How do you grip a surface where greasy side chains sit among charged ones? This site on adenylyl-sulfate kinase from Bacillus licheniformis mixes loops rich in phenylalanine and proline with helices bearing acidic and basic residues. A binder has to cover the former without stranding the latter away from water.

The target sequence: MVNKDIVWHEASITKREYHEKNQHKSSIIWLTGLSGSGKSTIANAAARELFAQGYQVTVLDGDNVRHGLNKDLGFSDEDRKENIRRIGEVAKLFVEQGTIVITAFISPFKEDRGLVRQLVEEDEFHEVYVKCDLATCEERDPKGLYKKARNGEIPFFTGIDSPYEEPETPELVLDTGAHNREECKNQLVQYVKDQTK

The starting design, a 79-residue minibinder: QNNLTLEELQARLRRLVRMLEFLPKETSSREYIRASEEKIRDGRRAIAEGDEARLRSVIRNSQWFIALLPEQIFKEAAQ

Nothing here is measured; structures and outcomes alike are computational predictions. Each candidate makes substitutions in the current lead, the best binder so far.

Is R18L with E71A a favourable change for binding the target?

Prediction: No, unfavourable. Charged residues in binder helices 1 and 3 become nonpolar. Neither this candidate nor the starting design can be placed reliably on the target, so contacts cannot explain the result.

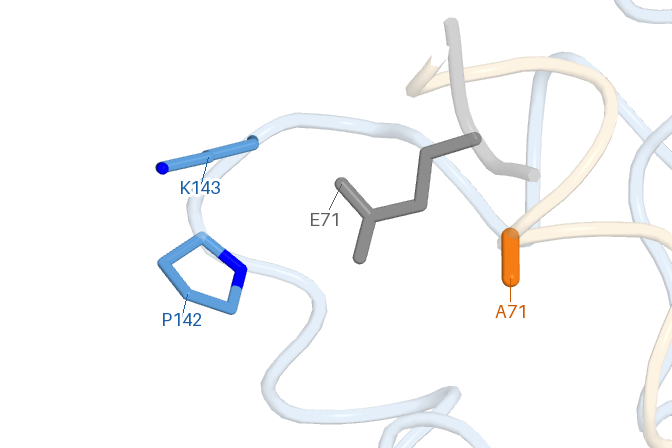
E71A near target P142 and K143, with the old side chain gray, the new one orange and target residues blue. Dashes in these pictures mark polar contacts in a single prediction; a bond that most other predictions lack is treated as absent in the text.

Would a variant with R12Y and P70H be expected to bind better or worse?

Prediction: Far better, and it becomes the current lead. The binder now has a well-defined placement. In helix 1, Y12 lies against target D161 and hydrogen-bonds to its backbone. In helix 3, H70 meets target S35, Y146 and F157. Replacing proline may steady that helix while offering a ring to aromatic neighbours, though either substitution could drive the gain.

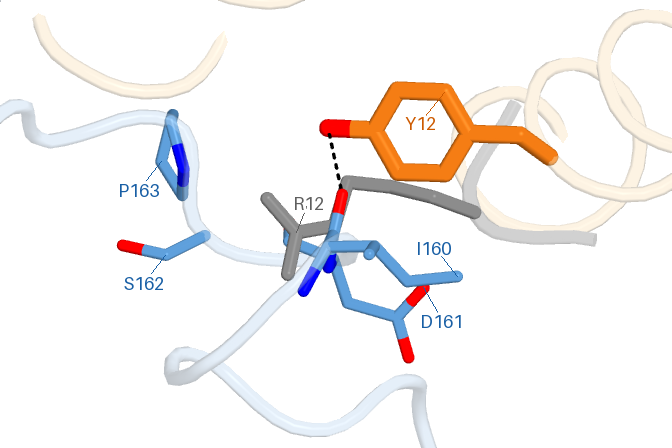
R12Y beside target I160, D161, S162 and P163.

Is L68K with F74Y an upgrade?

Prediction: No, a downgrade. In helix 3, lysine keeps leucine's contact with target F75 but loses I106. Tyrosine keeps target G36 and P142 but loses S35, D141 and Y146. Both substitutions add polarity where close packing seems to matter, and new contacts elsewhere do not compensate.

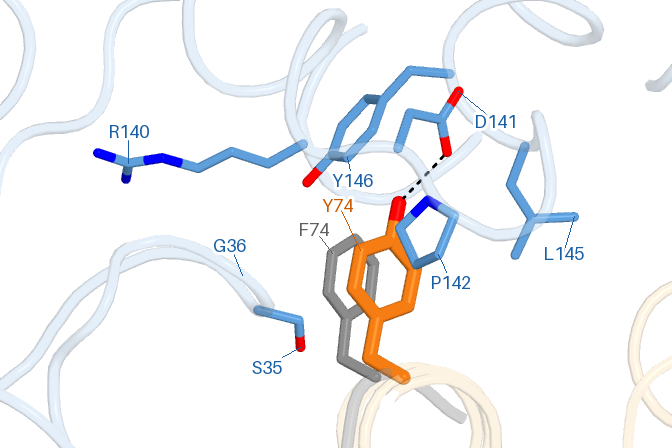
F74Y among target S35, G36, D141, P142 and Y146.

Does the candidate with R60V and K75H retain less predicted affinity than the current lead?

Prediction: Yes, far less. In helix 3, valine still touches target F109 but forfeits arginine's salt bridge to E165, while histidine swaps lysine's salt bridge to target D63 for a hydrogen bond. Binder Y12 also loses its hydrogen bond. These target acids probably favor positive partners.

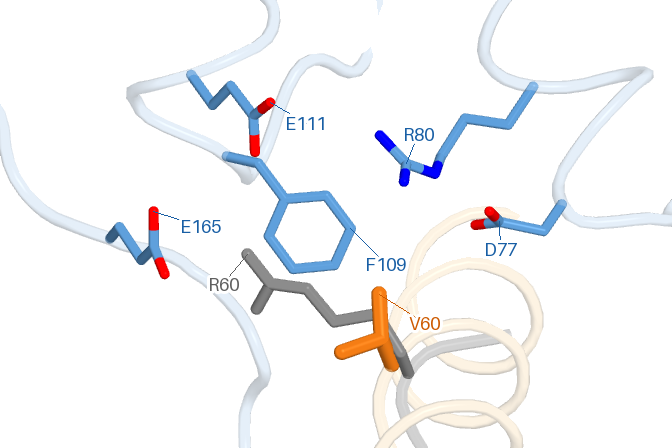
R60V near target F109, E111 and E165.

Suppose R15K and A77L were present. Would this be a poorer binder?

Prediction: No, about as good as before, and the current lead stays. In helix 1, lysine only grazes target D161, where arginine forms a salt bridge. In helix 3, leucine keeps alanine's contact with target K143 but loses P142. The contacts do not explain why these losses cost so little.

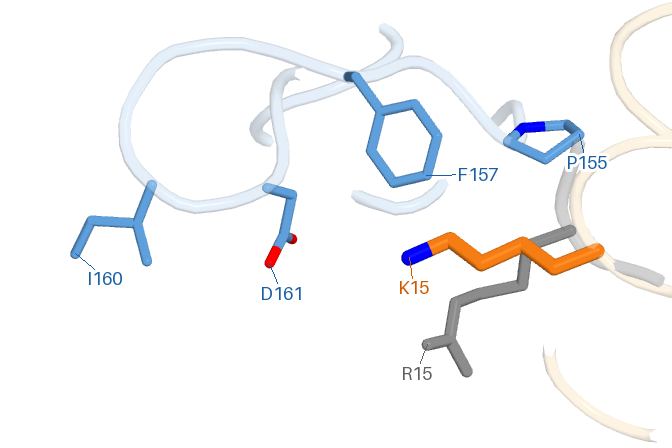
R15K near target P155 and D161.

Could W64D with A67M be a favourable change?

Prediction: No, unfavourable. In helix 3, W64 spreads across target F75, R80, P108 and F109, whereas aspartate reaches only R80 and F109. Methionine trades alanine's contact with target P108 for I106, F157 and P163. That added packing plausibly cannot replace a broad aromatic ring.

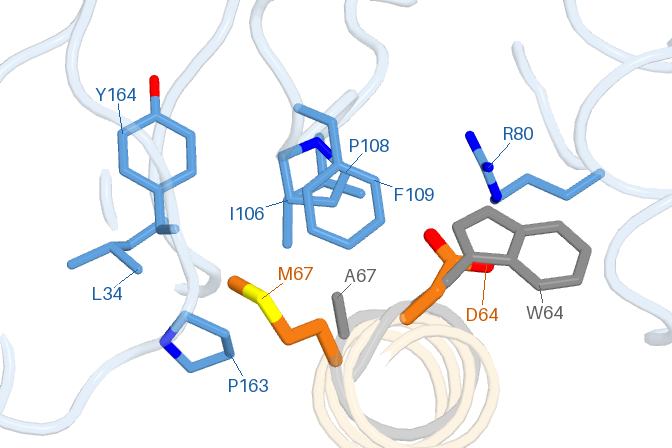
W64D and A67M among target R80, I106, P108, F109 and P163.

If you ordered the variant with E26H and N61G, should you expect better or worse binding?

Prediction: Better, and both substitutions carry forward. In helix 1, a salt bridge to target K143 gives way to histidine resting on L145. In helix 3, glycine gives up asparagine's hydrogen bond to the target F75 backbone. Nearby, binder W64 gains target D79 and N83 while losing F109. Glycine may give the tryptophan room to settle, but neither substitution is tested alone.

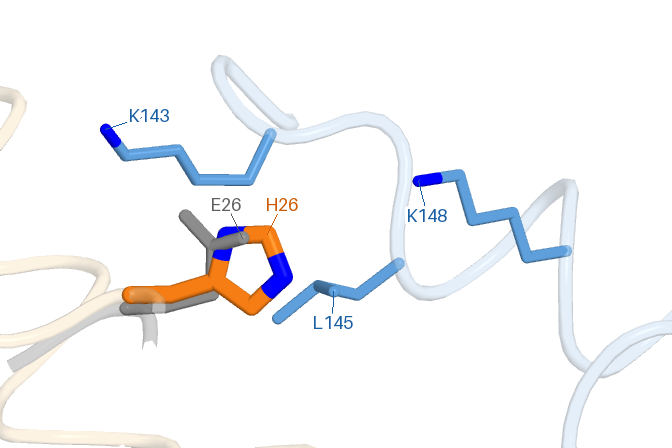
E26H beside target K143, L145 and K148.

Is L23N with F74Q an upgrade?

Prediction: No, a downgrade. Binder F74 nestles among target S35, G36, D141, P142 and Y146, while glutamine keeps only G36. In helix 1, asparagine loses leucine's faint contacts, and binder M19 leaves target F157. A flexible polar chain probably fills the phenylalanine's space poorly.

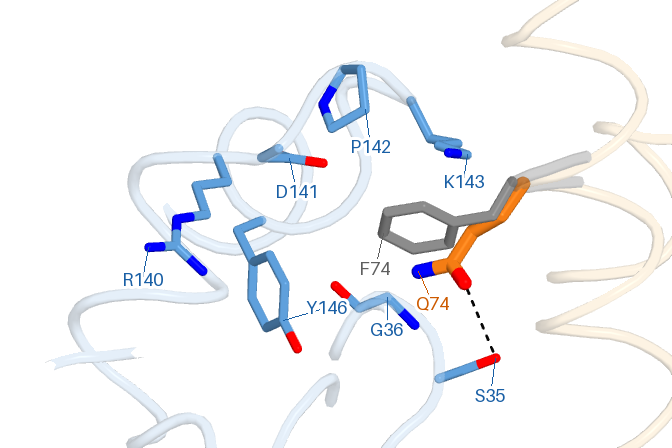
F74Q among target S35, G36, P142 and Y146.

Does the candidate with A67L and A77L retain less predicted affinity?

Prediction: No, about the same, so neither is kept. In helix 3, L67 reaches target P108, F157 and P163, where alanine makes only glancing contacts. Binder position 77 shifts from target P142 to K143 and L145. Helix 1 contacts also rearrange, so the extra bulk may simply redistribute packing.

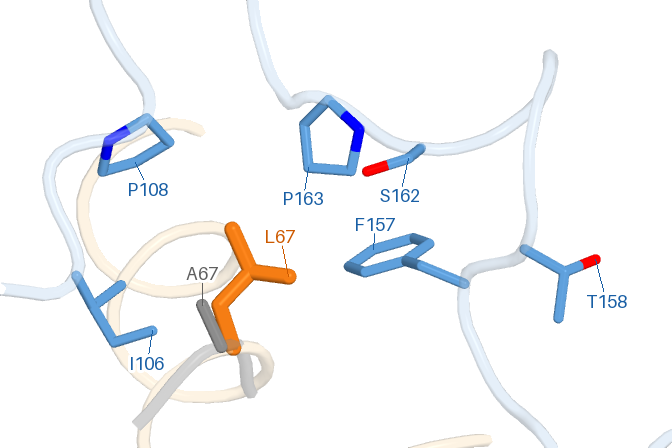
A67L near target P108, F157 and P163.

Suppose the binder carried Y12F and S57H. Would it be poorer?

Prediction: Yes, poorer. Y12 has no persistent target contact in the current lead, and phenylalanine finds target F156. In helix 3, serine merely brushes target D77, whereas histidine lies against D77 and hydrogen-bonds to E78. Contacts increase, leaving the decline unexplained.

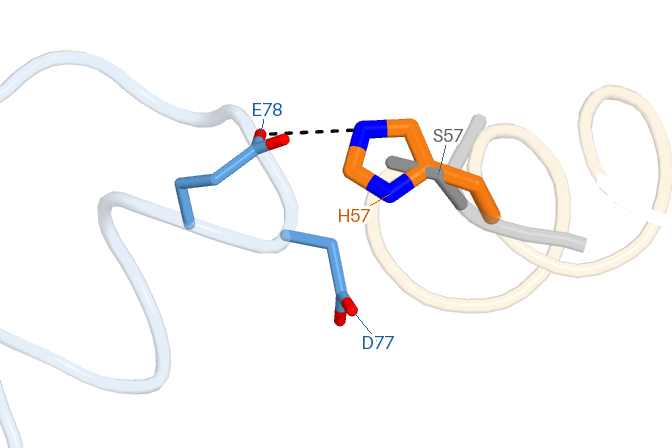
S57H beside target D77 and E78.

Would you call E71D with F74M favourable?

Prediction: Neutral, neither favourable nor harmful, and the current lead stays. The shorter aspartate still touches target I106 but loses glutamate's hydrogen bonding to target S35 and salt bridge to target K39. Methionine only skims the pocket that phenylalanine fills. Staying nonpolar may help there, but the contacts would suggest a worse result.

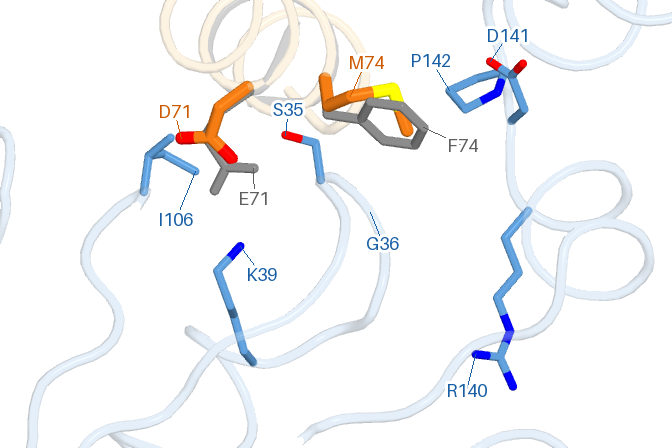
F74M and E71D among target S35, K39, I106 and P142.

Should a variant with R15W and W64E be expected to bind better or worse?

Prediction: Far worse. The binder no longer has a reliable placement. It gives up the arginine that pairs with target D161 and the tryptophan that covers target F75, D79, R80, N83 and P108. An acid at binder position 64 again accompanies a drop, though R15W may share the blame.

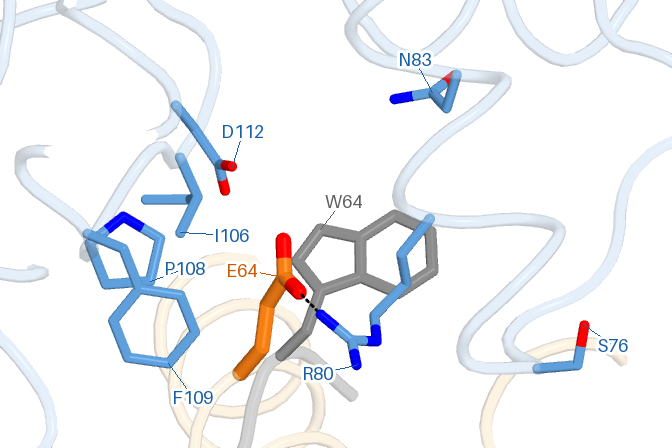
W64E near target R80, N83, P108 and F109.

Is R60Y with H70Q an upgrade?

Prediction: No, a downgrade. Tyrosine preserves packing with target D77 and F109 and removes a like-charge encounter with R80, but sacrifices salt bridges to E111 and E165. Glutamine loses histidine's contacts with target Y146 and F157. Lost charge pairing, lost ring packing or both could be responsible.

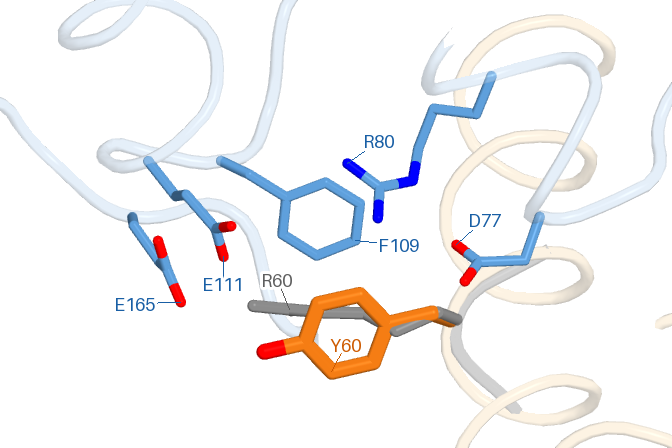
R60Y among target D77, R80, F109, E111 and E165.

Does the candidate with S57P and F65I retain less predicted affinity?

Prediction: Yes, it retains less. In helix 3, proline sits more firmly against target D77 than serine does, and isoleucine touches target F75 as phenylalanine does. These contacts explain little. Proline may strain the helix, or isoleucine may match the target's ring less well.

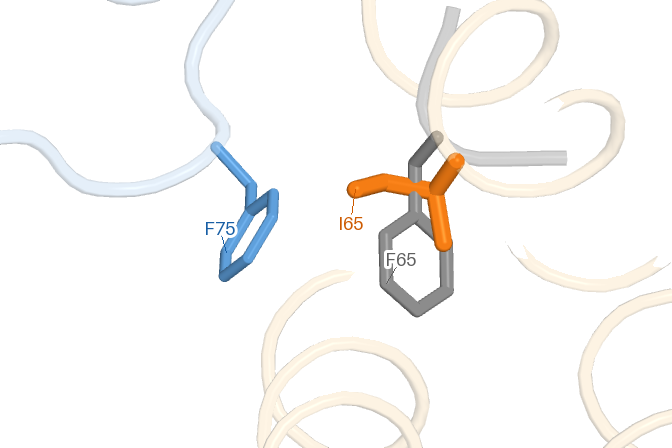
F65I beside target F75.

Suppose Q63V and W64R were present. Would the binder become poorer?

Prediction: Yes, far poorer. In helix 3, valine keeps glutamine's contacts with target F109 and P163 and adds P108. Arginine forms salt bridges to target D77 and D112 but abandons tryptophan's contacts with F75, D79, N83 and P108. Binder R60 also loses target E165. New charge pairs apparently cannot make up for these losses.

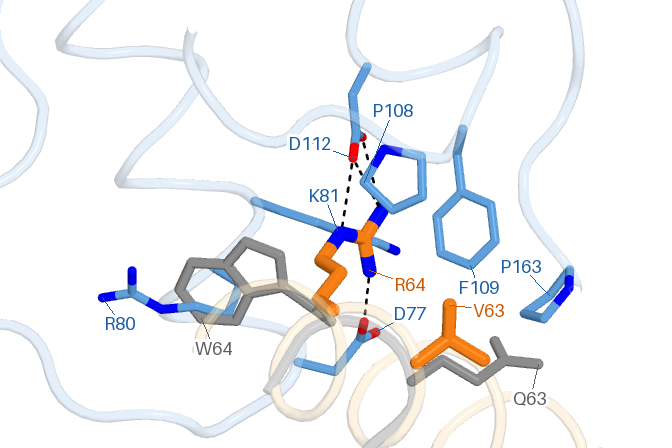
W64R and Q63V among target D77, R80, F109, D112 and P163.

Is E31F with S57V a favourable change?

Prediction: No, strongly unfavourable. In helix 2, phenylalanine still touches target F75 but loses glutamate's salt bridge to R66. Valine, like serine, hardly reaches target D77, and binder E71 slips off target I106. The missing salt bridge is a likely cause, though valine is also a poor helix former.

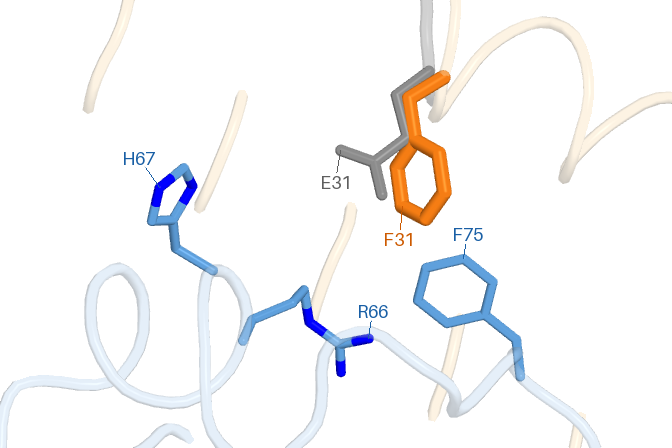
E31F near target R66, H67 and F75.

The best design overall carries R12Y, E26H, N61G and P70H, and is predicted to bind far better than the start: QNNLTLEELQAYLRRLVRMLEFLPKHTSSREYIRASEEKIRDGRRAIAEGDEARLRSVIRGSQWFIALLHEQIFKEAAQ

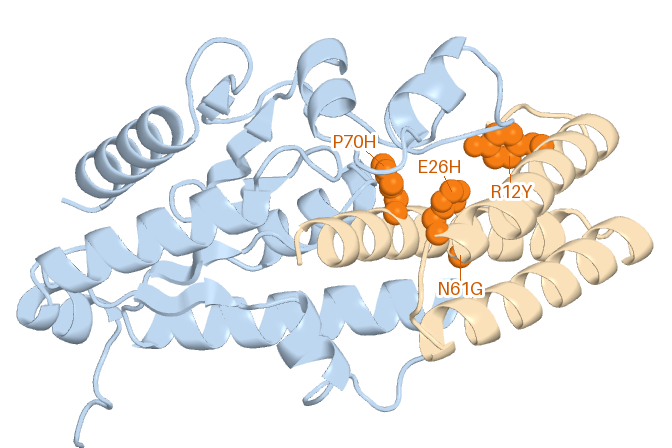
The final complex, with the target pale blue, the binder pale orange and side chains that differ from the start as orange spheres.

So what does this target want? The predictions favor an interface built on binder helix 3, with tryptophan at 64, leucine at 68 and phenylalanine at 74, although methionine appears tolerated at 74. Binder Y32, A35 and F65 help surround target F75, while M19 covers target P155, F156 and F157. Histidine at 70 with tyrosine at 12 is favored, as is glycine at 61 with histidine at 26, but the credit belongs to each pair.

Around that packing, the predictions favor complementary charges: binder R60 facing target E111 and E165, binder K75 facing target D63, and binder E31 facing target R66. Leucines at binder positions 67 and 77 bring no computed gain. With the caution that every substitution comes paired with another, the predictions favor avoiding a charge at 64 or 68, a polar group at 74, bulky residues or proline at 57, and the loss of charge at 31, 60 or 75.